# Reading a nanobody's interface with an SH3 protein

The nanobody covers a surface of strands and adjoining loops on Ligand-binding protein SH3 from Gammaproteobacteria, where hydrophobic side chains lie among small polar ones. All structures and outcomes here come from computation, and none reflects a measured affinity.

Target sequence: MWPNTTLPVKAKVLKPYQSAYPKPISFEVGEAVSLGEMDDEYPGWIRVTTADGNTGWAPLKYLVSSGPNDAIATTQYSAQELSAEAGESVELIKQLDGWAWCLDNEGRHGWLPSALLQPI

Starting nanobody: EVQLVESGGGLVRAGGSLRLSCAASLRTLTFSTYLMGWFRQDPGKEREFVAAIVWSNGITSYPDSVKGRFTISKDNARNAVYLQMNNLKPEDTAVYYCAVLGADLLDNSPEDYWGQGTQVTVSS

Here is the predicted structure of the unmutated complex.
Amino acid sequence: MWPNTTLPVKAKVLKPYQSAYPKPISFEVGEAVSLGEMDDEYPGWIRVTTADGNTGWAPLKYLVSSGPNDAIATTQYSAQELSAEAGESVELIKQLDGWAWCLDNEGRHGWLPSALLQPI
Amino acid sequence: EVQLVESGGGLVRAGGSLRLSCAASLRTLTFSTYLMGWFRQDPGKEREFVAAIVWSNGITSYPDSVKGRFTISKDNARNAVYLQMNNLKPEDTAVYYCAVLGADLLDNSPEDYWGQGTQVTVSS
Repeated sequence: MWPNTTLPVKAKVLKPYQSAYPKPISFEVGEAVSLGEMDDEYPGWIRVTTADGNTGWAPLKYLVSSGPNDAIATTQYSAQELSAEAGESVELIKQLDGWAWCLDNEGRHGWLPSALLQPI
Repeated sequence: EVQLVESGGGLVRAGGSLRLSCAASLRTLTFSTYLMGWFRQDPGKEREFVAAIVWSNGITSYPDSVKGRFTISKDNARNAVYLQMNNLKPEDTAVYYCAVLGADLLDNSPEDYWGQGTQVTVSS
């Protein structure tokens, strides 16, 4: 969405976004996970089950295949999302496959859909 | 950028041993944590995971097909990994690729780097 833009930058939230009541998954480099289906809406995201049985969406780019339905994490990751109001300012830290990892004004980090963000 | 130089491949009889080496050329000091490892590929097939080591803490991973026969190790001073392959079998014949995965050399942009591969051939 904003290739070659120097991050971090500030952005305005264009529409409200409410995080679902998620139990966000996370994993560390080297952690083994099980793979499910690809996300139909956001190509590049895949269903992951961590060793504790929790499931969620994770970037395929943070994983390397270790078997037919298995992978090893190559990058530390949290599926934590932000909730945000229209007009709110956030800091864009990185973006990946239709989502942006952001920092809000309360010091919280989380993902927001890139389509809802406009760099200032 | 990361450049990977593999060596140590060759022809060996079944039951023999080989040691593969892979040195990474690291000019950037932005590394924090990444996975380094070995993969192999037969012509016309998908690349198969062989061994991995987490650079920061040394935790290793292997598939069942090589567990107990192959050992990955690292040398921090040389930015290198090694794959000791013992009790080799004809089904171990493949091109072996070294990889650095999830390396953050460019300010929060983790990337994957692959070597050009080294041939290992195990004869009966």

Numbering runs sequentially along each chain, and residues are the nanobody's unless marked as the target's. Each mutant is built on and compared with the baseline, the best design so far.

## T to F at position 33, L to Y at position 101

Problem: T33 in CDR1 rests on target V29, and L101 in CDR3 on target V64 and T74. How do aromatics fare here?

Solution: The mutant comes out far behind in the prediction, with no reliable binding pose. Either ring may crowd an existing contact.

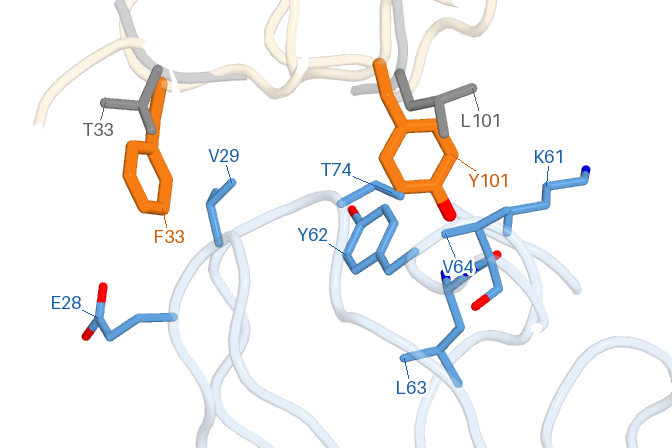
Replacements F33 and Y101 (orange) overlay the baseline pose and its old side chains (gray) near target V29, V64 and T74 (blue). In every panel, a dashed line is a polar contact in that particular model; the text counts only contacts that most of the models share.

## G to E at position 102, P to L at position 110

Problem: In CDR3, G102 grazes target T74 and T75, while P110 lies against target Y62 and T75. What happens?

Solution: The prediction puts this pair far behind and finds no dependable pose. Glycine's compactness or proline's rigidity may be missed.

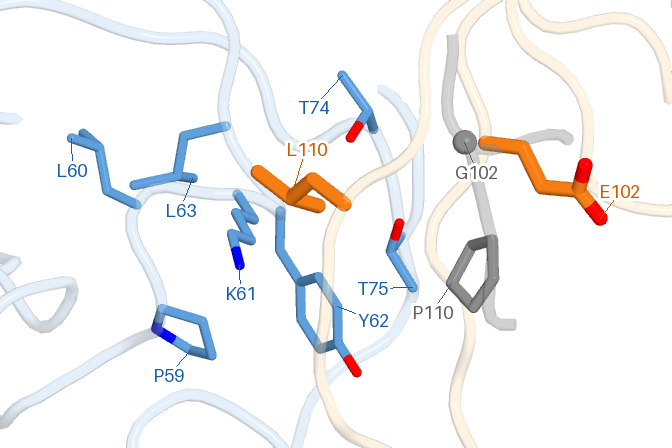
Replacements E102 and L110 overlay the baseline pose near target Y62, T74 and T75.

## N to T at position 108, P to V at position 110

Problem: N108 in CDR3 brushes target K94, and P110 meets target Y62 and T75. What do branched side chains do?

Solution: They come out behind. T108 packs against target L7, while V110 keeps target Y62 but loses T75, a possible cost.

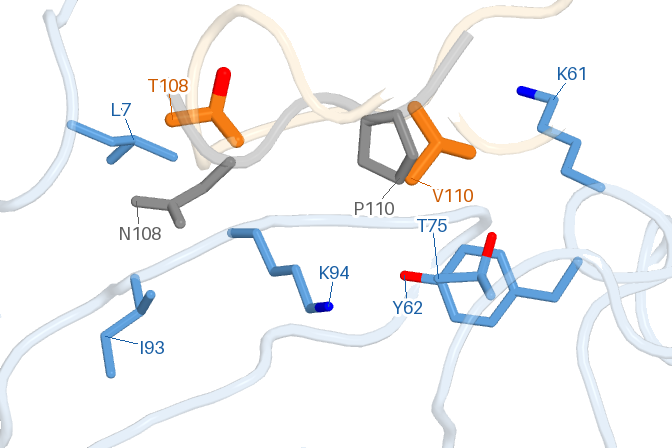
Replacements T108 and V110 appear with target L7, Y62, T75 and K94.

## L to Q at position 35, G to T at position 102

Problem: L35 in CDR1 sits against target I72, and G102 skims target T74 and T75. How do polar replacements compare?

Solution: This mutant lands far behind, its placement uncertain. Glutamine may suit the hydrophobic isoleucine poorly, or threonine may lack room.

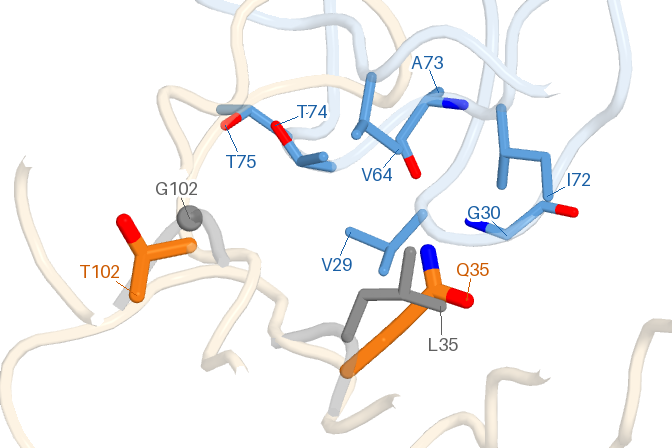
Replacements Q35 and T102 overlay the baseline pose near target I72, T74 and T75.

## L to I at position 35, V to F at position 54

Problem: L35 contacts target I72, and V54 in CDR2 contacts target V29. Both stay hydrophobic; what follows?

Solution: The pair falls far behind, without a convincing pose. Shape may matter as well as hydrophobicity, since isoleucine branches earlier and phenylalanine is bulkier.

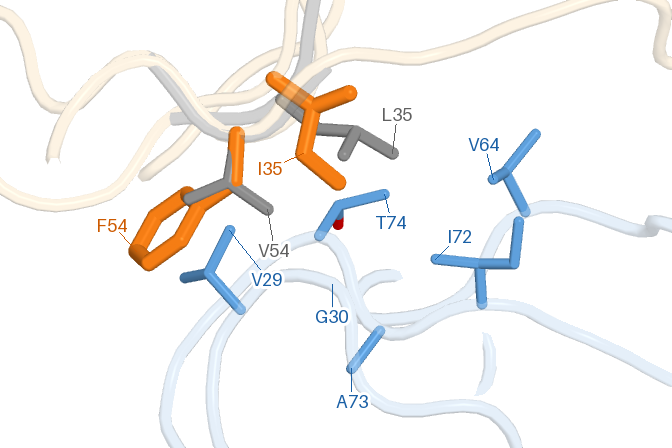
Replacements I35 and F54 overlay the baseline pose near target V29 and I72.

## L to Y at position 35, G to Y at position 102

Problem: L35 meets target I72, and G102 lightly touches target T74 and T75. How do tyrosines fare?

Solution: They come out far behind, and no clear pose emerges. Either site could be too cramped for a ring.

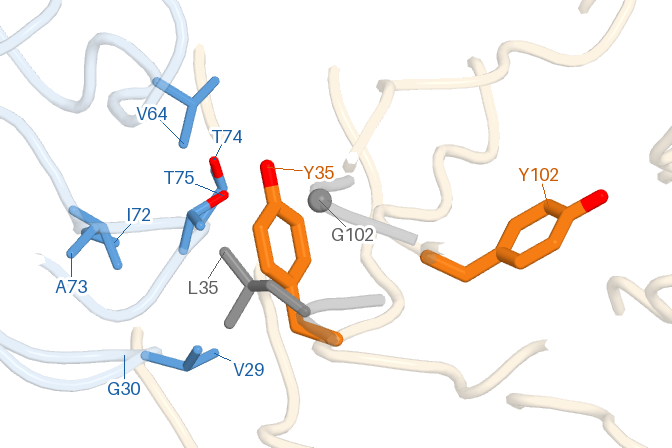
Replacements Y35 and Y102 overlay the baseline pose near target I72, T74 and T75.

## T to N at position 33, D to E at position 107

Problem: T33 rests on target V29, while D107 in CDR3 has no lasting contact. What is the result?

Solution: The mutant comes out ahead in the prediction and becomes the baseline, carrying both replacements forward. N33 still meets target V29 and E107 has no steady partner, so their contacts leave the gain unexplained.

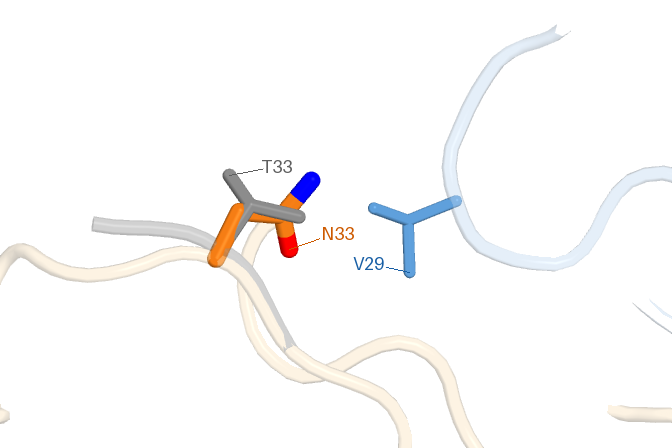
Replacement N33 appears with target V29.

## N to G at position 108, P to L at position 110

Problem: In this baseline, N108 packs against target K94 and P110 against target T75. How does the mutant compare?

Solution: It comes out behind. L110 reaches target Y62 and T75, but G108 has no steady contact. Losing target K94 or loosening the loop may be responsible.

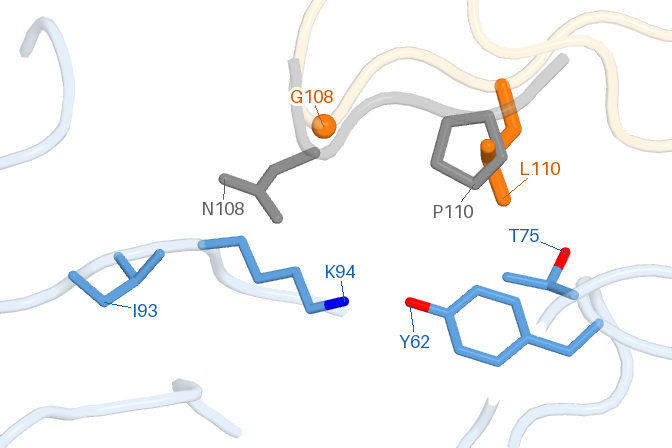
Replacements G108 and L110 appear with target Y62, T75 and K94.

## S to G at position 61, L to I at position 101

Problem: S61 in CDR2 grazes target G30 and I72, and L101 lies on target V64 and T74. What do these modest changes do?

Solution: The prediction leaves them far behind, with no trustworthy pose. Isoleucine may fit leucine's space poorly, or glycine may loosen CDR2.

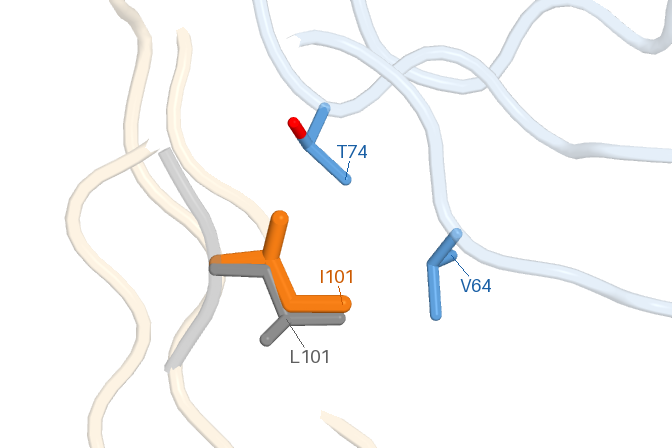
Replacement I101 overlays the baseline pose near target V64 and T74.

## L to S at position 35, L to F at position 106

Problem: L35 touches target I72, whereas L106 in CDR3 has no steady partner. What happens?

Solution: This mutant ends far behind and cannot be placed reliably. Serine probably gives up hydrophobic packing, though F106 may contribute.

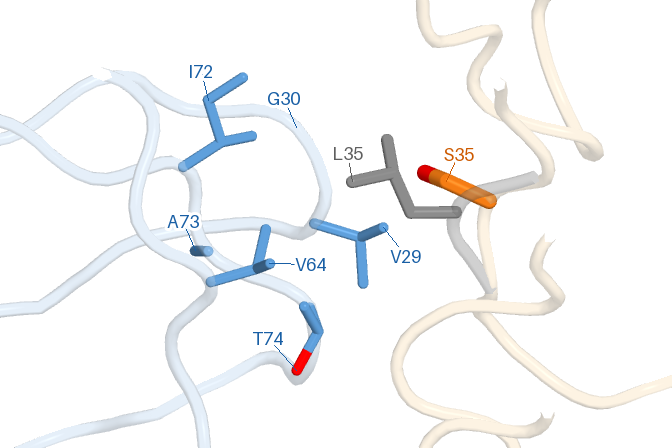
Replacement S35 overlays the baseline pose near target I72.

## Y to I at position 34, V to Y at position 54

Problem: Y34 in CDR1 brushes target V29, which V54 packs against. How does relocating the aromatic ring fare?

Solution: It comes out far behind, with the pose unresolved. Y54 may crowd the valine, or I34 may support CDR1 less well.

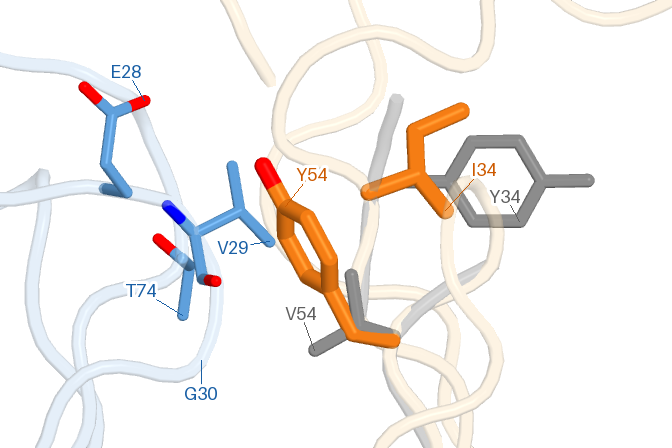
Replacements I34 and Y54 overlay the baseline pose near target V29.

## Y to S at position 34, L to W at position 35

Problem: Y34 skims target V29, and L35 meets target I72. What follows when one shrinks and the other grows?

Solution: The mutant trails far behind, lacking a credible pose. Tryptophan may be too large, or the loop may need Y34.

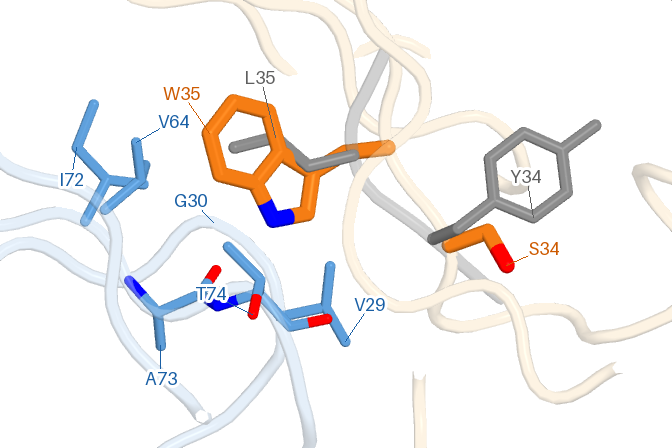
Replacements S34 and W35 overlay the baseline pose near target V29 and I72.

## Y to F at position 34, V to K at position 54

Problem: Y34 grazes target V29, and V54 presses against it. What comes of removing a hydroxyl and adding a charge?

Solution: The pair comes out far behind. F34 still grazes target V29, while K54 packs on it and hydrogen-bonds to its backbone. L35 shifts from target I72 to V29 and G30, a rearrangement that may outweigh the new bond.

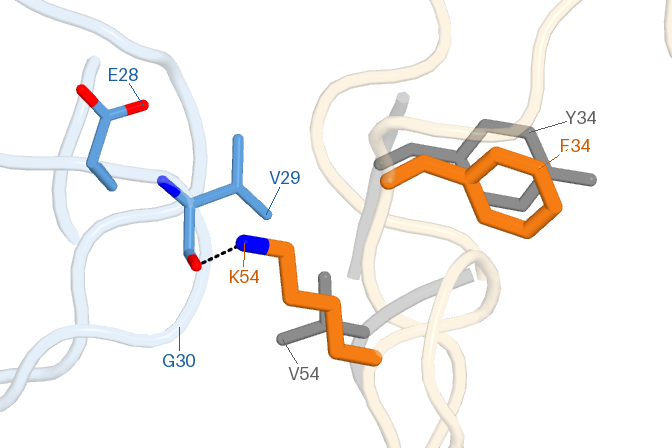
Replacements F34 and K54 appear with target V29 and G30.

## Y to R at position 34, P to S at position 110

Problem: Y34 lightly touches target V29, and P110 rests on target T75. How do more polar residues compare?

Solution: They finish far behind. R34 still brushes target V29, and A103 gains a backbone hydrogen bond to target T75. However, S110 has no steady contact, N33 leaves target V29 and N108 leaves target K94. This scattered loss of packing likely costs more than the bond returns.

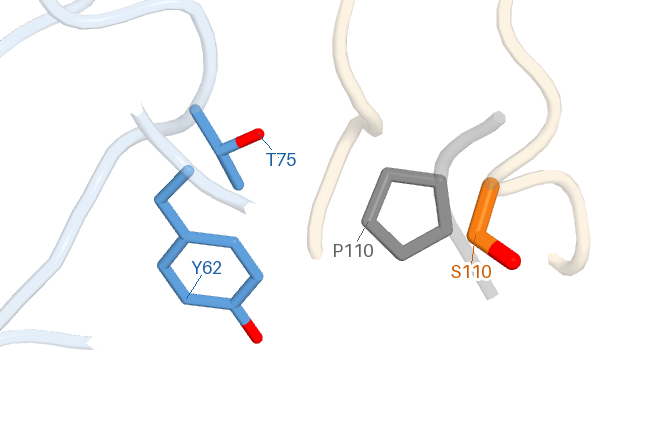
Replacement S110 appears with target Y62 and T75.

## N to K at position 33, G to S at position 102

Problem: N33 lies on target V29, and G102 skims target T74 and T75. What is the outcome?

Solution: The prediction places the mutant far behind, with no settled pose. Lysine may be too long, or even serine too large.

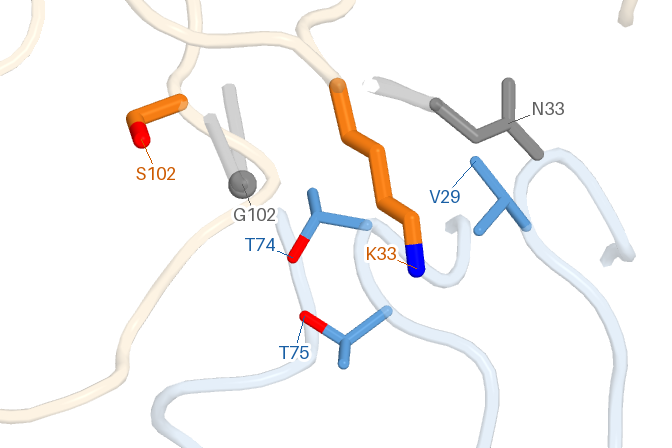
Replacements K33 and S102 appear with target V29, T74 and T75.

## D to E at position 104, L to I at position 106

Problem: Neither CDR3 residue contacts the target steadily. What do these conservative replacements do?

Solution: They come out ahead, and both enter the baseline. Neither gains a steady contact, so any explanation, such as a better-shaped loop, is tentative.

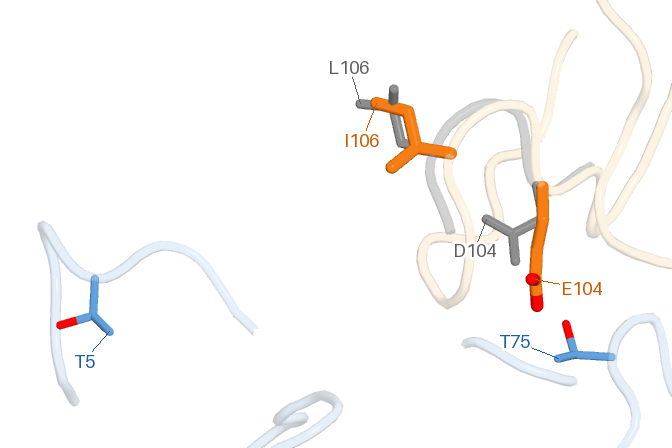
Replacements E104 and I106 appear with target T5 and T75.

## S to A at position 61, G to D at position 102

Problem: S61 brushes target G30 and I72, and G102 brushes target T74 and T75. How does this mutant fare?

Solution: It comes out far behind, without a reliable pose. Every mutant altering G102 does so, suggesting a need for glycine's size or flexibility, though none changes it alone.

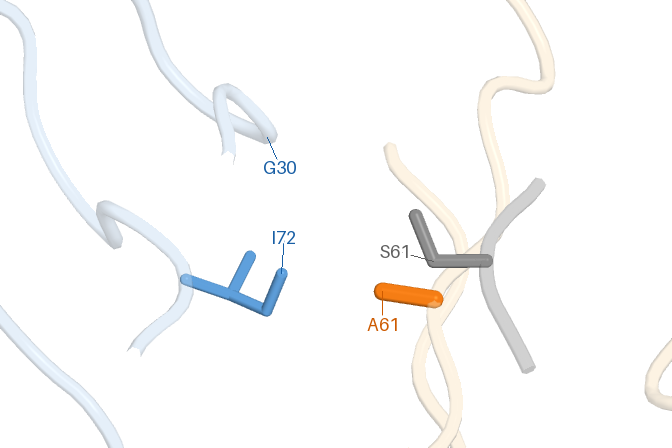
Replacement A61 appears with target G30 and I72.

## The resulting design

The best design carries N33, E104, I106 and E107. It comes out far ahead of the start in the prediction, with a confidently modelled interface.

Final nanobody: EVQLVESGGGLVRAGGSLRLSCAASLRTLTFSNYLMGWFRQDPGKEREFVAAIVWSNGITSYPDSVKGRFTISKDNARNAVYLQMNNLKPEDTAVYYCAVLGAELIENSPEDYWGQGTQVTVSS

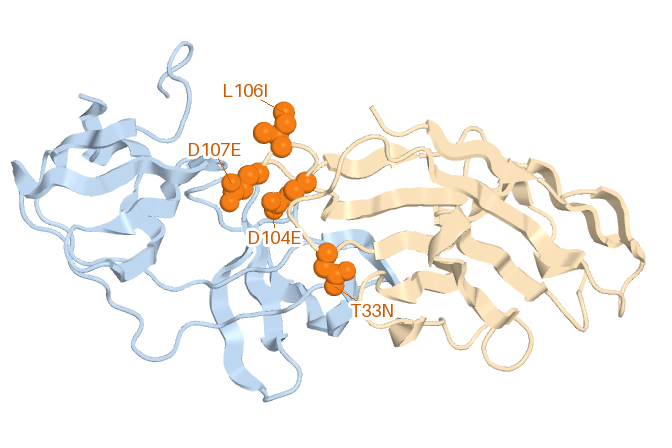
The final complex shows the target in pale blue, the nanobody in pale orange and changed side chains as orange spheres.

## What this target wants

The predictions favor a close, largely hydrophobic fit: L35 on target I72, L101 on target V64 and T74, and framework aromatics F39 on target V64 and F49 on target S66 and I72. Around target V29 they favor compact residues, N33 and V54. In CDR3, rigid P110 meets target Y62 and T75, and polar N108 meets target K94.

They also favor keeping Y34, S61 and G102 despite their light contacts, and avoiding added bulk or charge at positions 33, 54 and 102, reshaped leucines at 35 and 101, and hydrogen bonds gained at the expense of packing. The predicted gains come with conservative replacements, mostly at CDR3 positions without steady contacts. Because every mutant pairs two replacements, these preferences for individual positions remain inferences.